A minibinder against the hydrogenase maturation factor HypA

The binder covers a helix near the N-terminus of HypA from Syntrophus aciditrophicus, along with the edge of a strand near the C-terminus. Its first two strands pair with that edge, while its later strands lie against the helix.

Target sequence: MHELSLVSSILDIIEDYAAQDGFRRVNNLRLSCGRLSGVDLQCLRFAFEVLSRETRSEGATLEIDFLPIVISCLNCGEDTEVEYVEASCPECGSENVLLAGGTEELRLLELDVD

Starting binder, 65 residues: QITIELPGIEIKRLELPPLEIKDGKIIIFDAFYYTDERSGYTYFIFFLKYKGKYYKIKIKKPINQ

Folding the sequences together gives this model.
């Protein structure tokens, strides 16, 4: 399952930061996740609970900013949140659009530590 | 209690064709990378299966800019 590998990677990053900064415990991890990343948030939370056991991240709150899909129209200049990737601007109908948000991104934003 | 800002560490999936080494005995089934500007490196993490066991390999390269 991709979520297990992803969480394993996240915990490695946390351990690298702990080695440099000297913190002993993680209380909160904040992530952002684009809707098009394909990440199942429930699976991600479960994988985090399981893989964090007996690490400094055990029991930490996992805060996830889920980013909506945004289409930006190059014809009328509007940015529109949509449920599916669309080939045309919902406002003016132009096909001159680009995907401006909710991409395949996953970012680590903040740690709250002791 | 301290808040540490991560400088926009984006974890990206490394798109590889399926890699089989030694007649399919080593199978890489996941790979990710991220760049950490604070350390000055890009890190690559590979998840592989060898003889029924799972392994994780992490390597790093200086930021290529």
């Amino acid at each position: 399952m991709h979520e297990l590998s992803l969480v394993s990677s996240i915990l490695d990053i946390i351990e690298d930061y702990a080695a440099q900064d000297g913190f002993r415990r993680v209380n909160n991890l904040r992530l952002s996740c684009g809707r098009l990343s394909g990440v199942d948030l429930q699976c991600l939370r479960f994988a985090f609970e399981v893989l964090s056991r007996e690490t400094r991240s055990e029991g930490a709150t996992l805060e996830i900013d889920f980013l909506p899909i945004v289409i930006s129209c190059l014809n009328c200049g509007e940015d529109t949140e949509v449920e599916y990737v669309e080939a045309s601007c919902p406002e003016c109908g132009s096909e001159n659009v680009l995907l401006a948000g909710g991409t395949e991104e996953l970012r680590l934003l903040e740690l709250d530590v002791d | 209690q301290i808040t540490i800002e991560l400088p926009g560490i984006e974890i990206k999936r490394l798109e590889l064709p399926p890699l089989e080494i030694k007649d399919g005995k080593i199978i890489i089934f996941d790979a990710f990378y991220y760049t950490d500007e604070r350390s000055g490196y890009t890190y690559f993490i590979f998840f592989l299966k060898y003889k029924g066991k799972y392994y994780k390999i992490k390597i790093k390269k200086p930021i290529n800019q």

All structures and outcomes here are computed predictions, with no experiment behind them. Each trial mutates the incumbent, the best binder so far. Residues belong to the binder unless labelled as the target's.

1. Q: Glu5 sits near the like-charged target Glu110, and Phe32 rests on target Ser5 and Leu6. What is the likely effect of Glu5 to Tyr with Phe32 to Lys? A: A large predicted loss in binding, so the starting design stays. No reliable bound structure emerges. A charge against the target's leucine may be costly, though the two mutations cannot be separated.

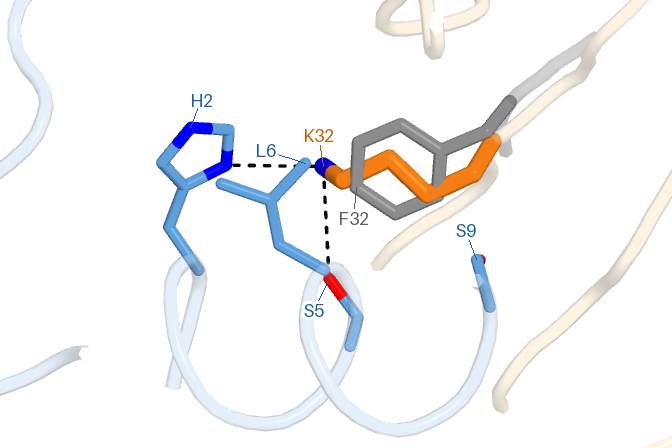
Phe32 to Lys beside target Ser5 and Leu6, with the old side chain gray, the new one orange and target residues blue. Here and below, any dashes link polar atoms that lie close in one sampled model; the text goes by what most predictions agree on, which may be fewer bonds.

2. Q: Ile4 contacts target Asp21, Phe23 and Val113, while Phe47 covers target Ser5 and Ser8. Would Ile4 to Arg with Phe47 to Thr make binding weaker or stronger? A: Much weaker, the prediction says, and the incumbent holds. The variant cannot be placed with confidence. Arginine probably suits the largely nonpolar patch poorly, and threonine offers the helix less surface.

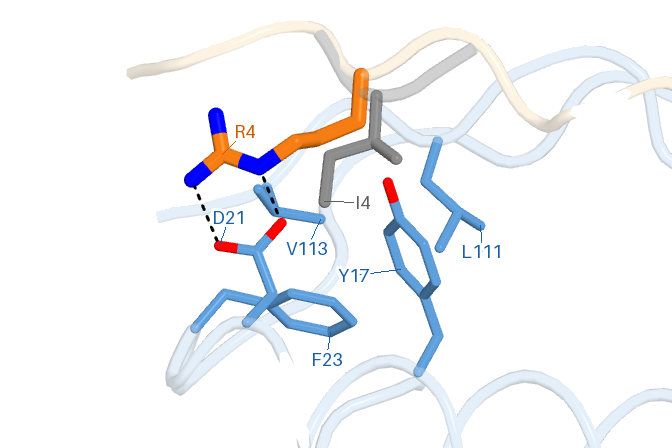
Ile4 to Arg near target Asp21, Phe23 and Val113.

3. Q: Ile9 lies against target Ile13 and Tyr17, and Phe29 grazes target His2 and Ser5. Is Ile9 to Tyr with Phe29 to Thr good or bad news? A: Very bad news for predicted binding, and neither is kept. The binding mode is uncertain. Ile9 touches the target helix while its backbone bonds to target Leu108, so a bulky ring might disturb both contacts.

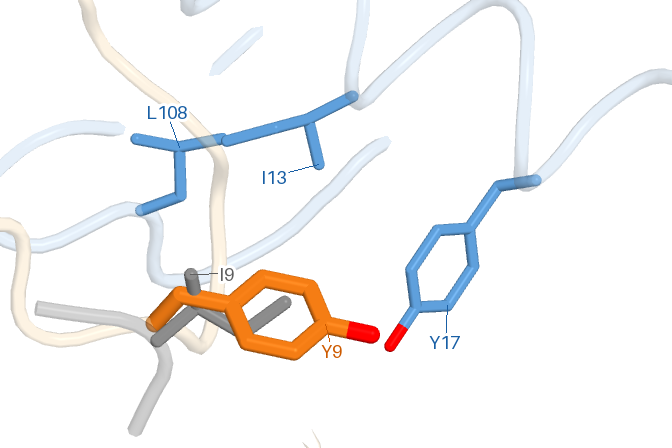
Ile9 to Tyr, laid onto the earlier pose, with target Ile13, Tyr17 and Leu108.

4. Q: Ile9, Phe29 and Phe32 face the target helix, where Lys56 hydrogen-bonds to target Ser8 and forms a salt bridge with target Asp12. With Ile9 to Phe, Phe29 to Thr, Phe32 to Asn and Lys56 to His, would the complex be more or less stable? A: Far less stable, as modelled, and the incumbent remains. No dependable structure shows why. Histidine, shorter and mostly neutral, could lose the salt bridge, but any of the four may contribute.

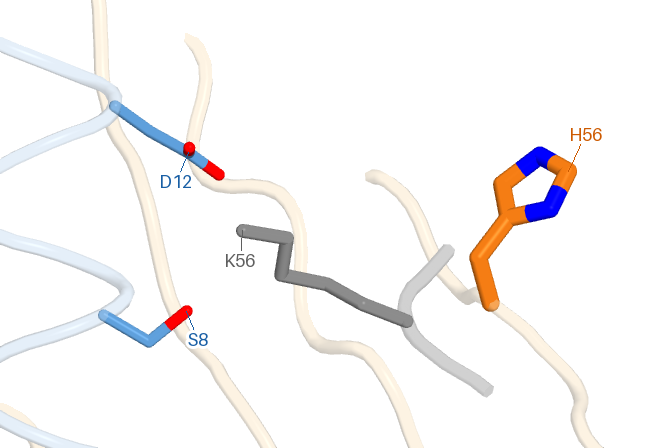
Lys56 to His, laid onto the earlier pose, with target Ser8 and Asp12.

5. Q: Ile9 meets target Ile13 and Tyr17, Glu10 pairs with target Arg107, and Arg13 hydrogen-bonds to target His2, which Phe29 brushes. Do Ile9 to Leu, Glu10 to Arg, Arg13 to Ala and Phe29 to Tyr improve binding? A: No, they bring a large predicted regression and are dropped. The new contacts are unresolved. Repulsion between Arg10 and target Arg107 is one plausible cause, and the loss of Arg13's hydrogen bond is another.

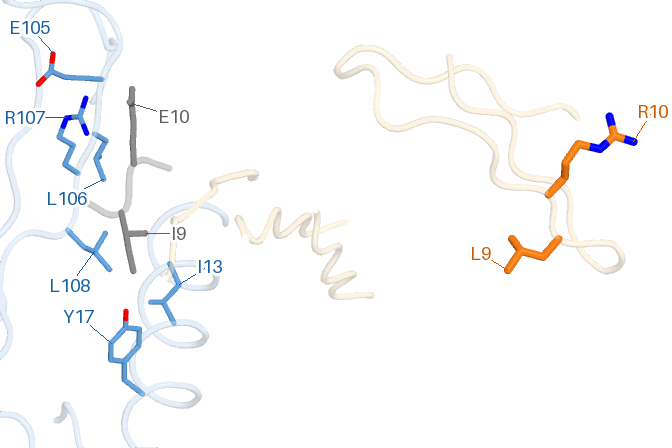
Ile9 to Leu and Glu10 to Arg, laid onto the earlier pose, with target Ile13, Tyr17, Glu105 and Arg107.

6. Q: Ile11 nestles among target Leu6, Ile10, Ile13, Leu106 and Leu108, and Phe47 covers target Ser5 and Ser8. Does Ile11 to Leu with Phe47 to Glu favour or disfavour binding? A: It strongly disfavours predicted binding, so the incumbent stands. No convincing complex forms. Replacing a packing ring with a charge is the harsher change and thus the likelier culprit.

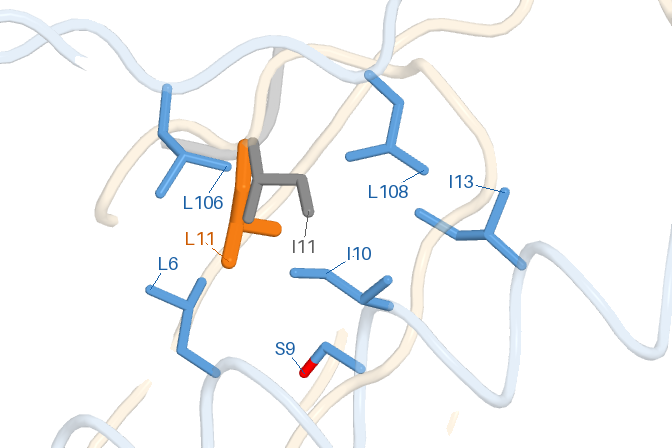
Ile11 to Leu, laid onto the earlier pose, among target Leu6, Ile10, Ile13, Leu106 and Leu108.

7. Q: Thr3 touches target Glu110, Ile4 and Ile11 fill their nonpolar patches, and Arg13 bonds to target His2. What is the likely effect of Thr3 to Lys, Ile4 to Val, Ile11 to Leu and Arg13 to Lys? A: A large computed loss in binding, and none carries forward. Without a trustworthy structure, contacts cannot explain why these mostly conservative mutations cost so much.

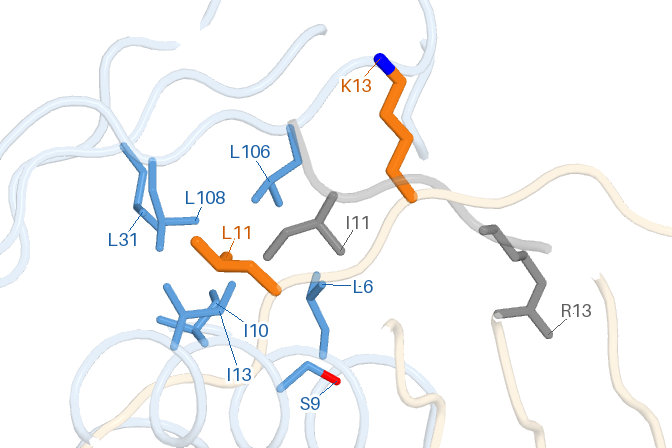
Ile11 to Leu and Arg13 to Lys, laid onto the earlier pose, with target Leu6, Ile10, Leu106 and Leu108.

8. Q: Glu5 neighbours target Glu110, Glu10 pairs with target Arg107, and Ile11 and Phe32 both touch target Leu6. Would Glu5 to Tyr, Glu10 to Lys, Ile11 to His and Phe32 to Ser make binding weaker or stronger? A: Much weaker, by prediction, leaving the start as incumbent. The variant's placement is unreliable. Two hydrophobic side chains turn polar and a paired charge reverses, any of which could hurt.

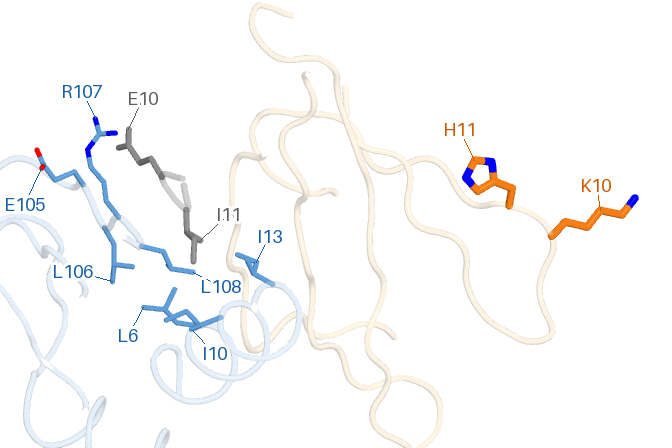
Ile11 to His and Glu10 to Lys, laid onto the earlier pose, with target Leu6, Ile13, Glu105 and Arg107.

9. Q: Glu5 lies close to target Glu110, and Lys58 forms a salt bridge with target Asp16. Is Glu5 to Pro with Lys58 to Arg good or bad news? A: Good news for predicted binding, and this variant becomes the incumbent. Pro5 only skims target Leu109 and Glu110, while Arg58 keeps the salt bridge. Proline may ease repulsion without adding bulk, or arginine may pair better with the aspartate.

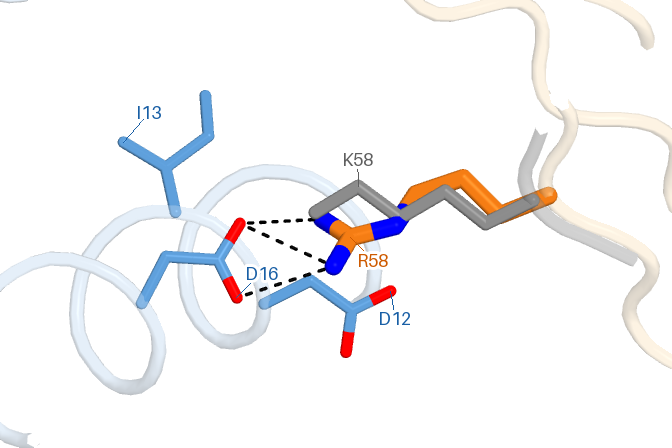
Lys58 to Arg near target Asp12, Ile13 and Asp16.

10. Q: Gln1 now grazes the target around its Asp112, Ile2's backbone bonds to target Val113, Leu6 lies between target Tyr17 and the target strand, and Phe32 covers target Ser5 and Leu6. With Gln1 to His, Ile2 to Phe, Leu6 to Tyr and Phe32 to Tyr, would the complex be more or less stable? A: Less stable, as modelled, so the incumbent stays. His1 gains a hydrogen bond to target Asp112, Phe2 leans on target Val113, and Tyr32 keeps the old contacts. However, positions 6 and 11 both stop packing against target Leu108, which may outweigh the gains.

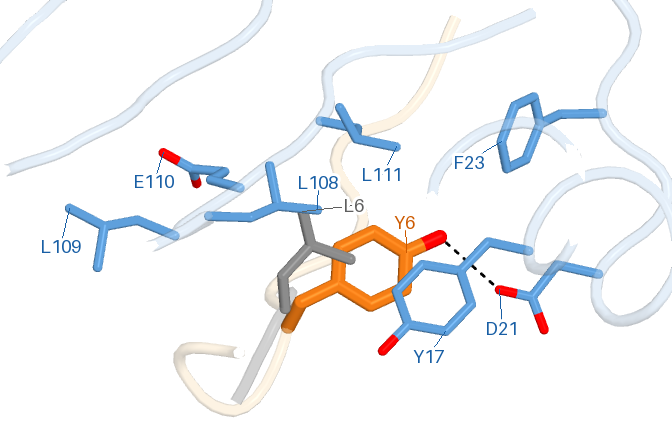
Leu6 to Tyr beside target Tyr17, Leu108 and Leu111.

11. Q: Gln1 and Ile2 lie by target Asp112 and Val113, Ile4 meets target Asp21, Phe23 and Val113, and Ile11 touches target Leu6, Ile13 and Leu108. Do Gln1 to Asn, Ile2 to Lys, Ile4 to Val and Ile11 to Leu improve binding? A: Yes, an improvement is predicted, and all four carry forward. Asn1 settles against target Asp112 and Lys2 against target Val113. Val4 leaves target Asp21, Leu11 trades target Ile13 for target Ser9, and Glu10 loses its packing against target Arg107. Val4 and Leu11 are tolerated here, which suggests that their companion mutations caused the losses in trials 6 and 7.

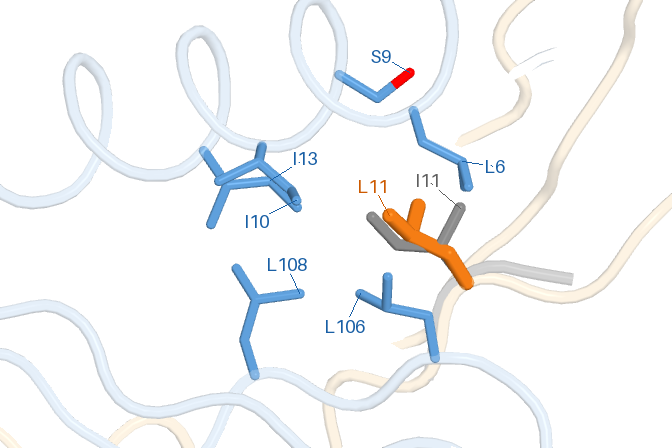
Ile11 to Leu among target Leu6, Ser9, Ile13 and Leu108.

12. Q: Ile9 contacts target Ile13, Tyr17 and Leu108, and Ile45 rests on target Ser9. Does Ile9 to Phe with Ile45 to Ala favour or disfavour binding? A: It heavily disfavours computed binding, and both are discarded. Phe9 keeps the backbone bond to target Leu108 but no longer packs against it, and Ala45 hardly reaches target Ser9. Gly8 gains a hydrogen bond to target Arg107, yet Asn1, Val4 and Leu11 all lose packing, hinting that the ring displaces the binder's first strands.

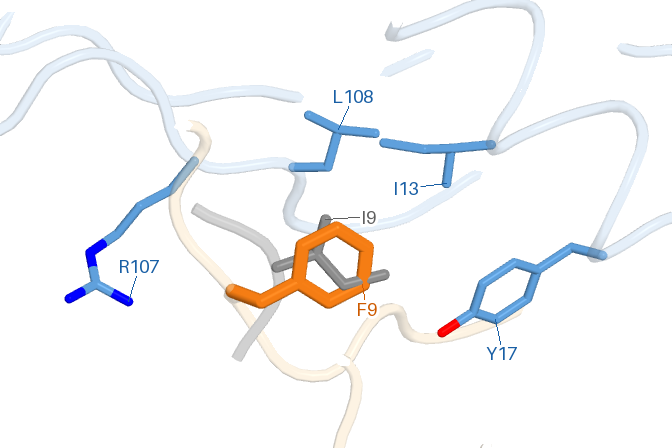
Ile9 to Phe with target Ile13, Tyr17 and Leu108.

13. Q: Phe29 only brushes target Ser5, and Tyr50 has no lasting contact with the target. What is the likely effect of Phe29 to Tyr with Tyr50 to Leu? A: No real change in binding is expected, and the incumbent is retained. Both new residues stay just as peripheral, which probably explains the tie, although Asn1 loses its packing against target Asp112.

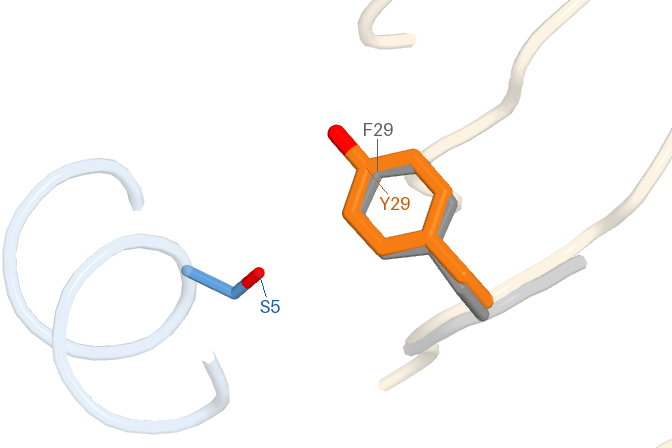
Phe29 to Tyr near target Ser5.

14. Q: Lys2 lies against target Val113, while Glu10 touches target Glu105 and pairs with target Arg107. Would Lys2 to Arg with Glu10 to Thr make binding weaker or stronger? A: Probably neither. Predicted binding is roughly equal, so the incumbent stays. Arg2 gains a salt bridge to target Asp21 as Arg38 loses its own, Thr10 gives up the bridge to target Arg107, and Val4 slips off target Phe23. Glu10's salt bridge therefore seems dispensable in this setting.

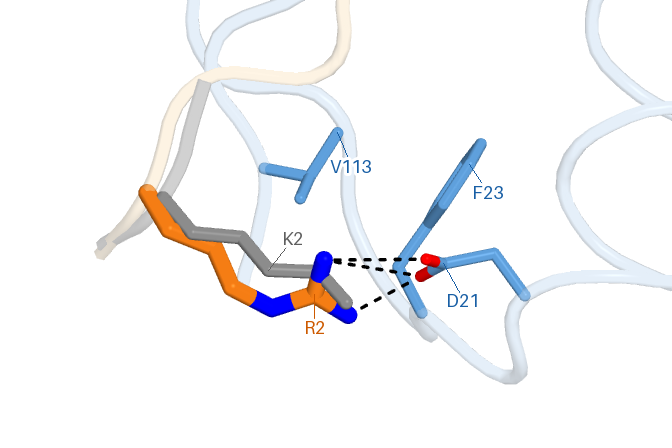
Lys2 to Arg with target Asp21, Phe23 and Val113.

15. Q: Asn1 and Lys2 touch target Asp112 and Val113 respectively, Asp36 hydrogen-bonds to target Tyr17, and Arg58 pairs with target Asp16. Are Asn1 to Gly, Lys2 to Leu, Asp36 to Met and Arg58 to Gln good or bad news? A: Very bad news for modelled binding, and none is kept. No credible bound arrangement appears. Giving up a hydrogen bond and a salt bridge along the helix may be responsible.

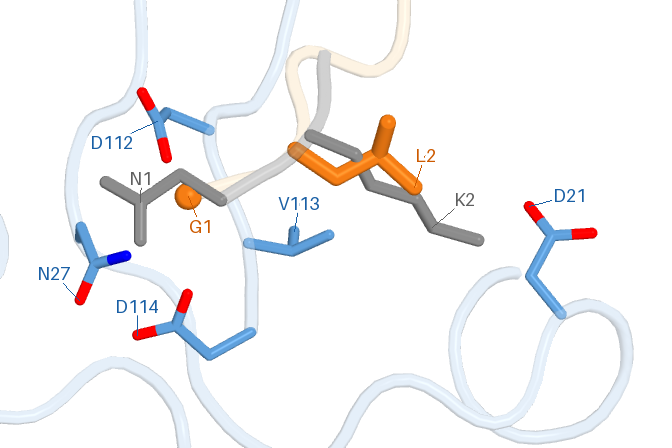
Lys2 to Leu and Asn1 to Gly near target Asp21, Asp112 and Val113.

16. Q: Pro7 makes no consistent target contact, and Phe32 now covers target His2, Ser5 and Leu6. With Pro7 to Asp and Phe32 to Leu, would the complex be more or less stable? A: More stable, by prediction, and both are adopted. Leu32 still covers target Ser5 and Leu6, while Asp7 lightly touches target Leu108 and Leu109. Gly8 gains a backbone bond to target Leu108, Glu10 packs against target Arg107 and Leu11 reaches target Ile10, though Ile45 leaves target Ser9. Removing proline may let the strands pair more closely, or leucine may fit the helix better.

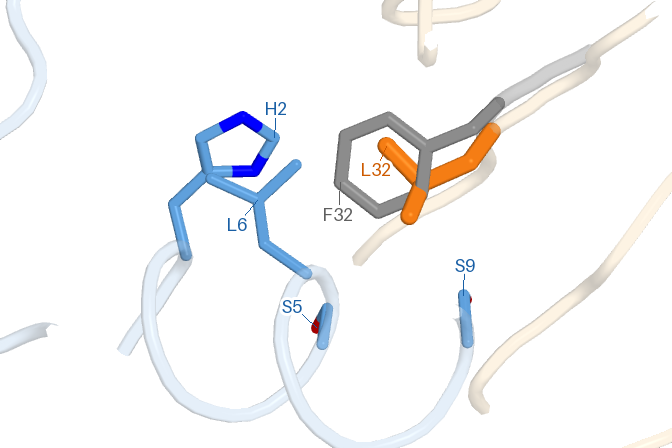
Phe32 to Leu beside target His2, Ser5 and Leu6.

The best design is that of trial 16, predicted to bind far better than the start. Its new residues are Asn1, Lys2, Val4, Pro5, Asp7, Leu11, Leu32 and Arg58.

Final binder: NKTVPLDGIELKRLELPPLEIKDGKIIIFDALYYTDERSGYTYFIFFLKYKGKYYKIRIKKPINQ

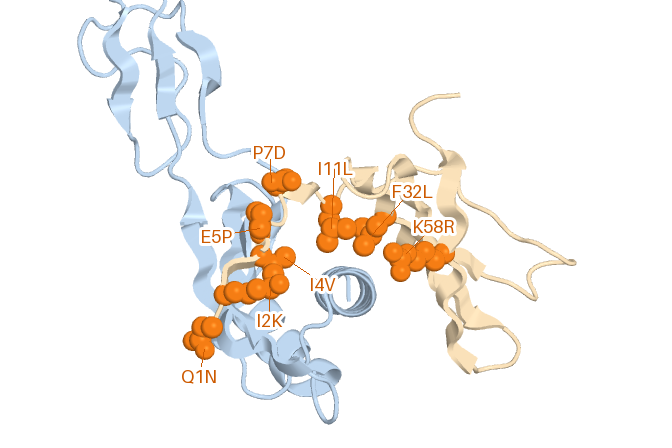
The final complex, with the target pale blue, the binder pale orange and side chains that differ from the start as orange spheres.

What does HypA want from a binder? Every trial combines mutations, so the preferences at single positions are inferences. The predictions favour backbone pairing from positions 2, 4, 6, 8, 9 and 11 to the target stretch between its Leu106 and Val113. Aliphatic side chains at 4, 6, 9 and 11 support that pairing by covering the nonpolar seam between strand and helix.

Along the helix, they favour hydrophobic Leu32 and Phe47, hydrogen bonds from Arg13, Asp30 and Asp36, and positive charges at 38, 56 and 58 facing target Asp21, Asp12 and Asp16 respectively. They argue against aromatic rings at 6 or 9, positive charge at 10, and charged or strongly polar replacements at 4, 11, 32 or 47.